# Mutating a nanobody against a bacterial MIP18 family-like domain

The target is a bacterial MIP18 family-like domain-containing protein.

Target sequence: MKLREKIIQRLKEVIDPETLVDVVSMGLIKNLNVTEEGNVSLEFQPSSSVCPLALPLALDIENALKTLSEIRDLSVTIRDHQMAVELNRYLKKERE

Starting nanobody, numbered sequentially along the chain: QVQLQESGGGLVQAGGSLRLSCAASGSTSSIFVMGWYRQAPGKEREFVAGILPLGLTLYADSVKGRFTISRDNDTVYLQMNSLKPEDTAVYYCAAYTWRRGPVGTITAYWGQGTQVTVSS

Predicted structure:
């Protein structure tokens, strides 16, 4: 199974607790890019600009993908949210 | 293991004000977010306002400028001013706990709801 497919299957394990549907099936994963070197980037678009769970879901996405040893570098960015700047700053800090 | 108790609902004329309260009890130290949702008859439950970590607050566009969320320890308040008939709904307090892990777990807790009715 190619790394991109492994990423998608792993992300299907991340469930939005309000809908009980995974973040992939809800269409919340945007612009997934995977290089042959294992550099991975994606955007997480919460279901609304006022989603109160944007940060813990973004962290759950990061933590789920960190279990894939083929990923060399991972960047998850929250988009289209009232607090995107503040929340993305927190995400970058947690990546240390 | 979190219990939520709402109060403060009622009947009010348009233009009036109400203040909702929600007291959390039980295992409250893991609460990550507290907030308010509402559900009008025949409609889906919708987000109203929330308090996030670091003192951040969120408001639905339909209530911004009229509603104010605040927190004192484990009690959350929703001050609702300039009420409109469209604000008529059952208002639910929500709290979310988050357990970190390889696949994290977010658990939602809900109050029983308090009716707000705004007459024209």
């Amino acid at each position: 199974m190619k790394l991109r497919e492994k990423i998608i299957q792993r992300l299907k394990e991340v469930i939005d607790p309000e809908t009980l549907v995974d973040v992939v099936s809800m269409g919340l994963i945007k612009n997934l890019n995977v290089t042959e070197e294992g550099n991975v980037s994606l955007e997480f678009q919460p279901s609304s600009s006022v989603c109160p769970l944007a940060l813990p879901l973004a962290l759950d996405i990061e933590n789920a993908l960190k279990t894939l040893s083929e990923i060399r570098d991972l960047s998850v960015t929250i988009r289209d949210h009232q607090m995107a700047v503040e929340l993305n700053r927190y995400l970058k800090k947690e990546r240390e | 293991q979190v219990q939520l108790q709402e109060s403060g609902g009622g009947l009010v004329q348009a233009g009036g004000s109400l203040r909702l309260s929600c007291a959390a009890s039980g295992s409250t130290s893991s609460i990550f977010v507290m907030g308010w949702y509402r559900q009008a008859p025949g409609k889906e439950r919708e987000f109203v306002a929330g308090i996030l970590p670091l003192g951040l607050t969120l408001y639905a566009d339909s209530v911004k400028g009229r509603f104010t969320i605040s927190r004192d320890n484990d009690t959350v308040y929703l001050q609702m001013n300039s009420l409109k008939p469209e604000d008529t709904a059952v208002y639910y307090c929500a709290a979310y706990t988050w357990r970190r892990g390889p696949v994290g777990t977010i658990t939602a807790y809900w109050g029983q709801g308090t009716q707000v009715t705004v007459s024209s």

All structures and effects on binding here are computed predictions, not measurements.

## The aromatics and the CDR3 loop

The first mutant is F32→D/Y96→D. In the starting design, F32 in CDR1 rests on target L55 and P56, while Y96 in CDR3 hydrogen bonds to target E18 and packs against L53. Predicted affinity falls sharply, and the starting design remains the current lead. The model cannot place this mutant reliably. Carboxylates probably suit neither the greasy surface nor the neighbouring acid.

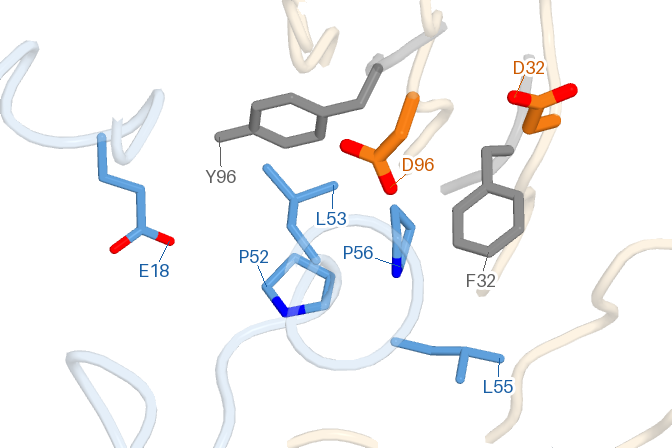
Y96→D/F32→D near target E18, L53, L55 and P56, with old side chains gray, new ones orange and target residues blue. Throughout, dashed lines are the polar contacts of just the one model drawn; only those that persist from model to model count as bonds in the text.

Next comes P102→Y/I106→W, both in CDR3. P102 makes a backbone hydrogen bond with target A64, and I106 lies on target P17, L53, P56 and L57. The prediction places this mutant below the current lead. W106 keeps those partners and hydrogen bonds to target D60, but Y102 only grazes D60, and Y96 loses its bond to target E18. The added bulk may displace the loop.

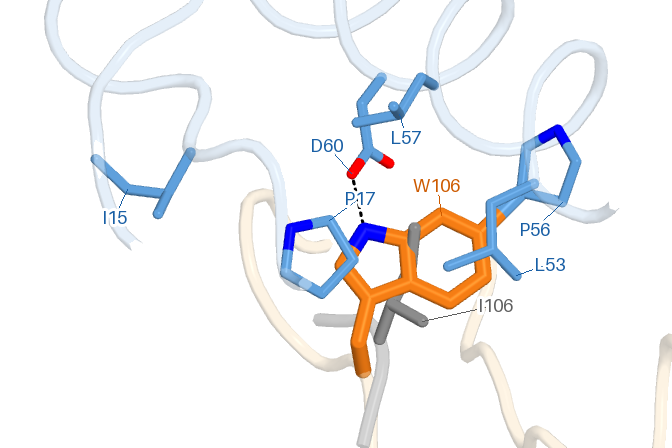
I106→W near target P17, L53, P56, L57 and D60.

F32→T/V33→F changes CDR1, where F32 covers target L55 and P56 and V33 brushes target P52. Binding is expected to decrease. T32 scarcely reaches P56, while F33 settles on P52 and framework F47 loses it. The new ring seems to take over an existing contact while the old ring's patch goes uncovered.

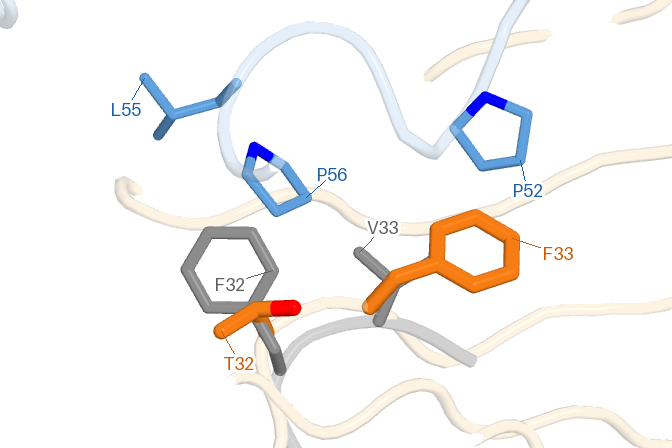
F32→T/V33→F near target P52, L55 and P56.

Y96→L/G101→H replaces the tyrosine at target E18 and L53, and a CDR3 glycine that skims target N63. My read of the prediction is a large loss in affinity. L96 packs on target P52 and L53 but gives up E18, and H101 finds no stable partner. Contacts with target L55 and A64 also disappear. Leucine may be a poor substitute for a flat ring, though either mutation could be responsible.

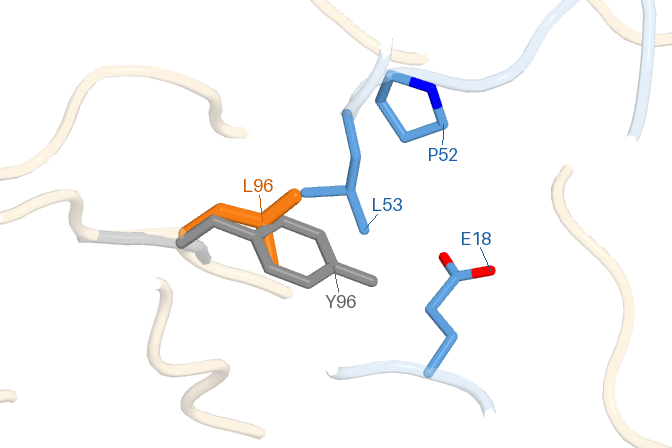
Y96→L near target E18, P52 and L53.

## CDR2 and CDR3 along the target's V50–L57 stretch

In L58→H/V103→Y, the CDR2 leucine starts against target V50, P52, H81 and Q82, and the CDR3 valine lightly touches target R10 and E13. Modelled affinity is greatly reduced. No dependable pose emerges, so we can only suspect that a polar ring fits the leucine's site badly.

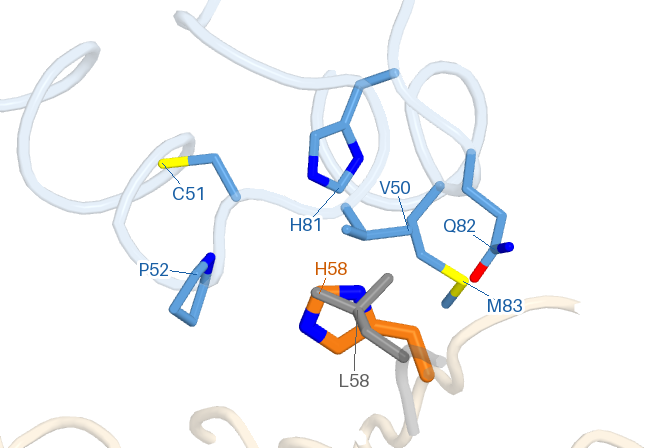
L58→H near target V50, P52, H81 and Q82.

L58→Y/I106→F puts rings in place of that leucine and of the isoleucine on target P17, L53, P56 and L57. The calculation ranks it far below the current lead. Y58 exchanges target Q82 for M83, and F106 exchanges target P56 for D60. Both still pack, so the contacts hardly explain such a drop; shape may matter more than greasiness.

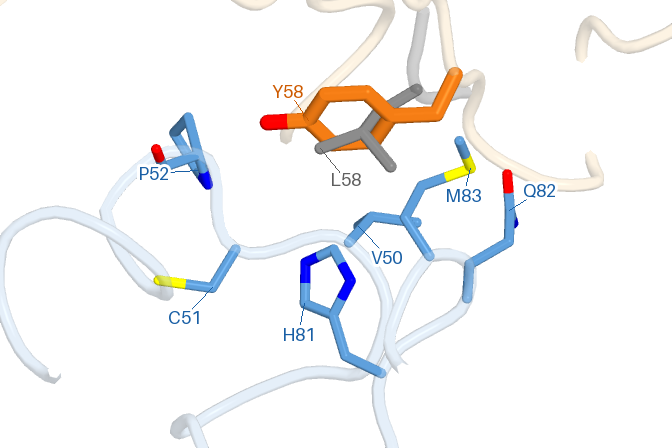
L58→Y near target V50, P52, H81, Q82 and M83.

Y96→F/P102→S removes the hydroxyl that bonds to target E18 and the proline whose backbone meets target A64. Binding is expected to stay about level, and the current lead is kept. F96 packs on target P17, E18 and L53, S102 just grazes target D60, and binder V103 takes up A64. The ring at 96 apparently matters more than its hydrogen bond.

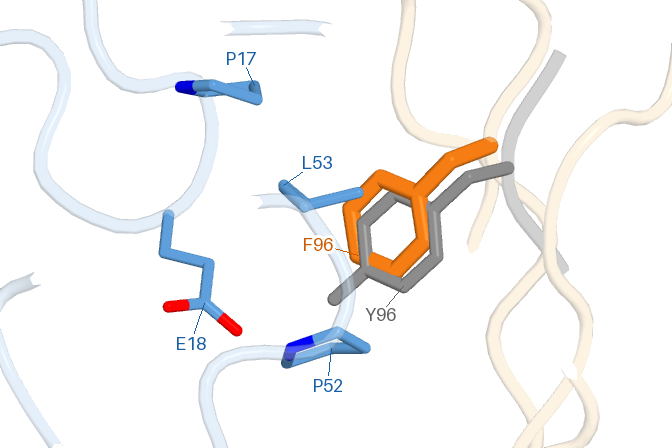
Y96→F near target P17, E18, P52 and L53.

V33→M/Y96→V lengthens the valine beside target P52 and shortens the residue spanning target E18 and L53. The model points to a heavy loss in affinity. M33 packs on P52, but V96 holds only L53, which binder I106 now loses. Binder Y59 also drops its backbone bond to target Q82. This again suggests that 96 needs a ring.

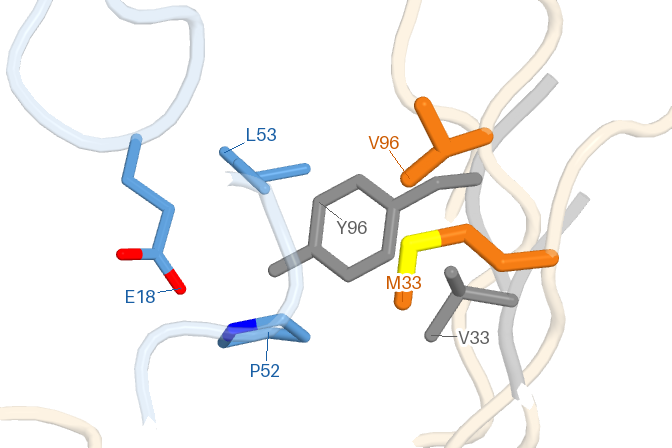
Y96→V/V33→M near target E18, P52 and L53.

L58→R/G104→K introduces positive charges at the leucine on target V50, P52, H81 and Q82 and at a CDR3 glycine close to target D60. Predicted affinity drops steeply, and the complex has no trustworthy pose. Arginine may be costly to bury, and the glycine's site may lack room for lysine despite the nearby acid.

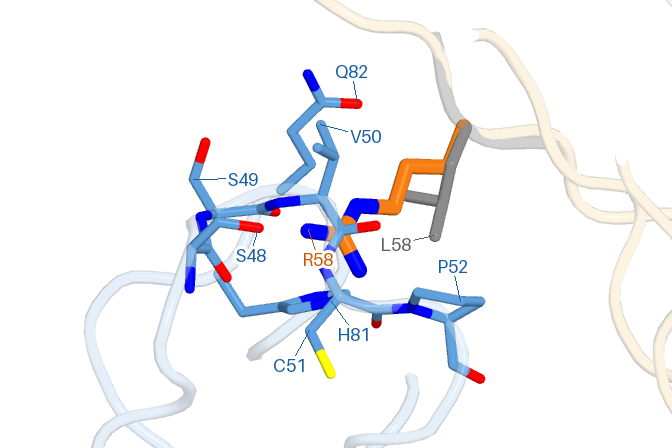
L58→R, laid onto the earlier design's pose, near target V50, P52, H81 and Q82.

Y96→E/G104→K pairs the same glycine mutation with an acid in place of the tyrosine at target E18 and L53. It lands far below the current lead in the prediction, again without a reliable pose. E96 would probably repel target E18, although K104 is also a suspect.

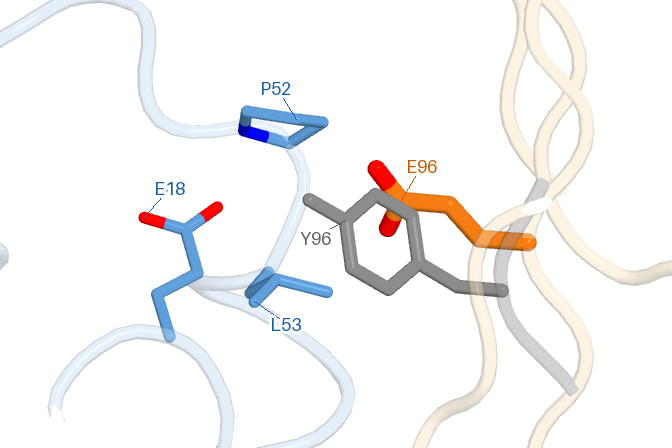
Y96→E near target E18, P52 and L53.

## The target's M83–Y90 and P56–N63 surfaces

L56→R/V103→P alters a CDR2 leucine lying on target M83 and E86, and the valine that brushes target R10 and E13. Binding is expected to increase, and this mutant becomes the current lead. R56 keeps M83 and forms a salt bridge with E86, while P103 barely meets E13. Binder P102 moves from target A64 to T67, and F32 from target L55 to L53. Arginine plausibly suits a site that is part greasy and part acidic, though proline may also help by stiffening CDR3.

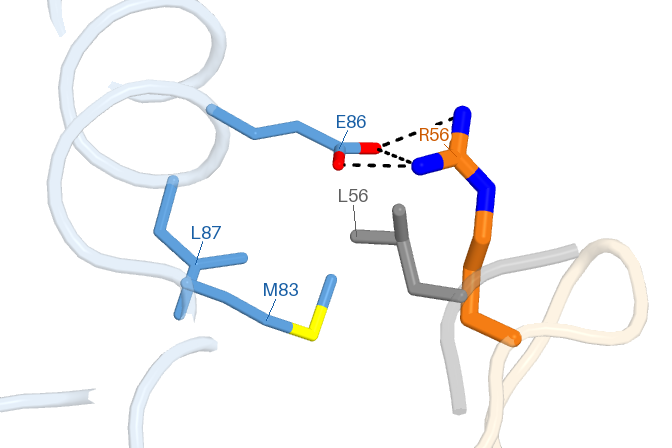
L56→R near target M83, E86 and L87.

V33→L/W98→Y changes the valine near target P52 and the CDR3 tryptophan that covers target P56, L59 and D60 and hydrogen bonds to D60. I read the prediction as a major loss in affinity. The model finds no convincing pose. Tyrosine may be unable to reproduce the indole's breadth and bonding geometry, or L33 may crowd its neighbours.

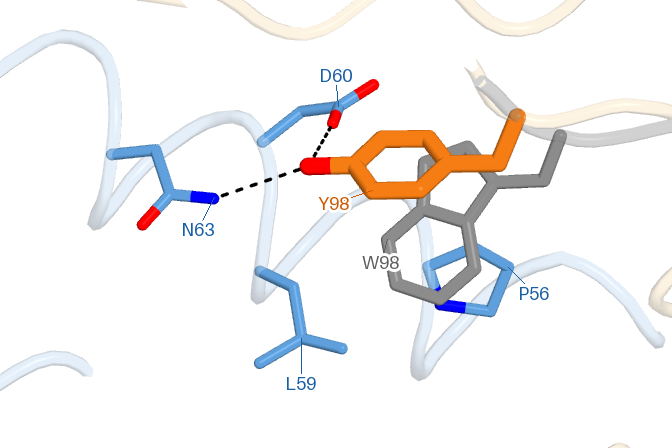
W98→Y near target P56, L59, D60 and N63.

Y59→W/G101→R involves residues that now make only glancing contact, CDR2's Y59 with target V50 and Q82, and G101 with target N63. Computed affinity is much reduced. W59 stays peripheral and R101 has no steady partner. Binder R100 gains a salt bridge to target E94, but W98 loses its packing on target D60 and P102 leaves target T67. A long side chain at 101 may disturb CDR3.

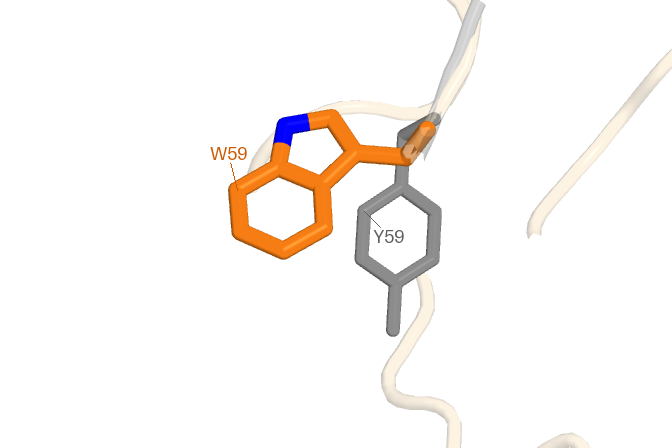
Y59→W, with no target residue close enough to be drawn.

## Around target P52 and P17

L52→V/Y96→F trims the CDR2 leucine on target P52 and the tyrosine that packs on target P17 and L53 and bonds to E18. The prediction puts it above the current lead, which it replaces. V52 retains P52, although binder L58 loses it, and F96 packs on P17, E18 and L53. Binder L54 now reaches target E86 and Y90. The smaller valine may let CDR2 settle closer, but its effect is not isolated.

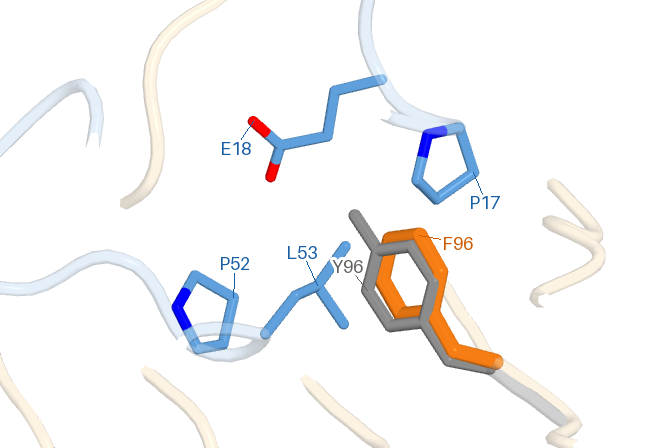
Y96→F near target P17, E18, P52 and L53.

L58→F/Y59→W enlarges the leucine, now on target V50 and M83, and the tyrosine skimming target V50 and Q82. Binding is expected to weaken greatly. F58 shifts from V50 to target P52, and W59 hardly touches V50. Binder V52 loses P52, and L54 loses target E86 and Y90, as though the larger rings pry CDR2 away.

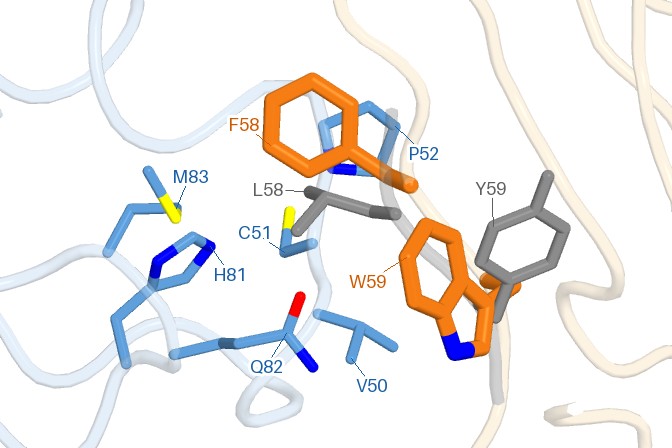
L58→F/Y59→W near target V50, P52 and M83.

G101→A/T105→N changes CDR3 residues that only brush target N63 and D60, respectively. The model suggests no real difference in affinity, so neither mutation is kept. A101 has no lasting contact and N105 remains marginal. Binder L58 gains target Q82, while F96 loses target E18. Modest changes seem tolerable at these edge positions.

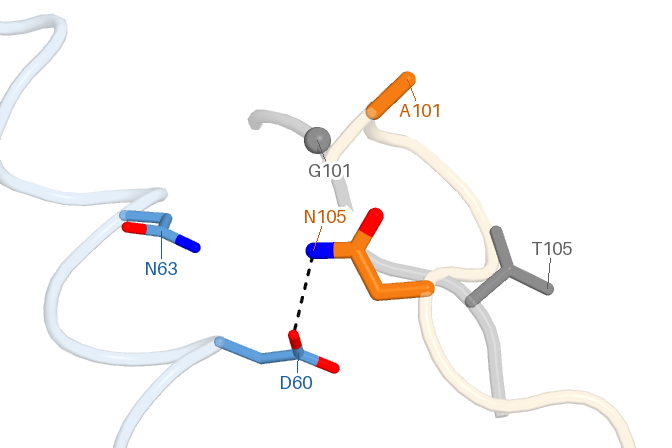
T105→N/G101→A near target D60 and N63.

F96→L/A108→K replaces the ring on target P17, E18 and L53, and a CDR3 alanine just touching P17. Predicted affinity is sharply lower. L96 retains only L53, and K108 packs against E18 without a salt bridge. As with the earlier leucine and valine, an aliphatic residue at 96 probably cannot cover this patch.

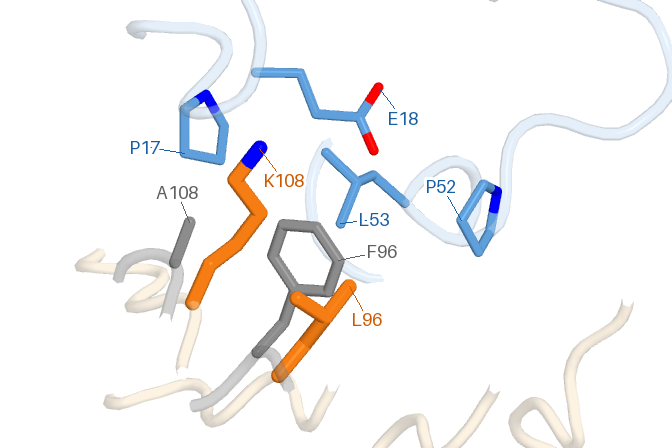
F96→L/A108→K near target P17, E18 and L53.

## The target's L55–D60 helix and its surroundings

L58→T/I106→F swaps the leucine on target V50 and M83 and the isoleucine on target P17, L53, P56 and L57. The calculation places it far below the current lead and yields no credible pose. Threonine may underfill its site, and phenylalanine may fit the other poorly.

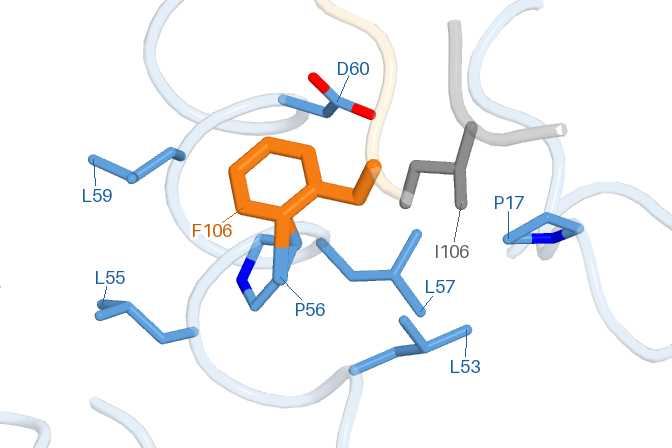
I106→F near target P17, L53, P56 and L57.

F32→W/P102→S changes the ring now on target L53 and P56, and the proline on target T67. Binding is expected to increase, making this the current lead. W32 spreads over target L55, P56 and L59. The backbones of binder S102 and G101 hydrogen bond to target R10 and N63, respectively. The broader indole probably covers the helix better, and serine may free the loop to make those bonds.

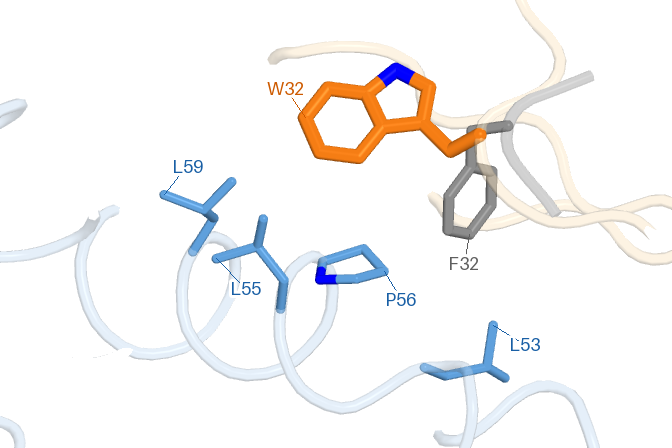
F32→W near target L53, L55, P56 and L59.

## What the target wants

The best design carries F32→W/L52→V/L56→R/Y96→F/P102→S/V103→P. It has a confidently modelled interface and is predicted to bind far better than the starting design.

Final sequence: QVQLQESGGGLVQAGGSLRLSCAASGSTSSIWVMGWYRQAPGKEREFVAGIVPLGRTLYADSVKGRFTISRDNDTVYLQMNSLKPEDTAVYYCAAFTWRRGSPGTITAYWGQGTQVTVSS

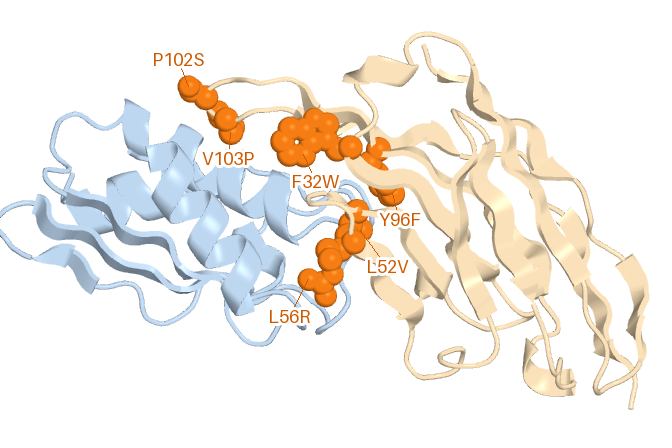
The final complex, with the target pale blue, the binder pale orange and side chains that differ from the start as orange spheres.

The predictions favor broad aromatic cover of the target's hydrophobic centre. Binder W32 and W98 lie over target P56 and L59, with W98 also bonding to D60. Position 96 suits phenylalanine or tyrosine against target P17, E18 and L53, while framework Y37 supplies a hydrogen bond to E18.

Around target V50, P52 and M83, they favor framework F47 with compact aliphatic residues, V33, V52 and L58. I106 plays a similar part on target P17, P56 and L57. At the rim, binder R56 pairs with target E86, and L54 rests on target Y90. The CDR3 tip suits small residues and proline, with backbone bonds to target R10, N63 and D60.

The predictions argue against acidic or aliphatic residues at 96, a small residue at 32, any tested replacement for L58 or W98, rings at 106, and large side chains at 33, 59, 101 or 104. Because every mutant carries a pair of mutations, these preferences are inferences, firmest at 58 and 96, where the pattern recurs with different partners.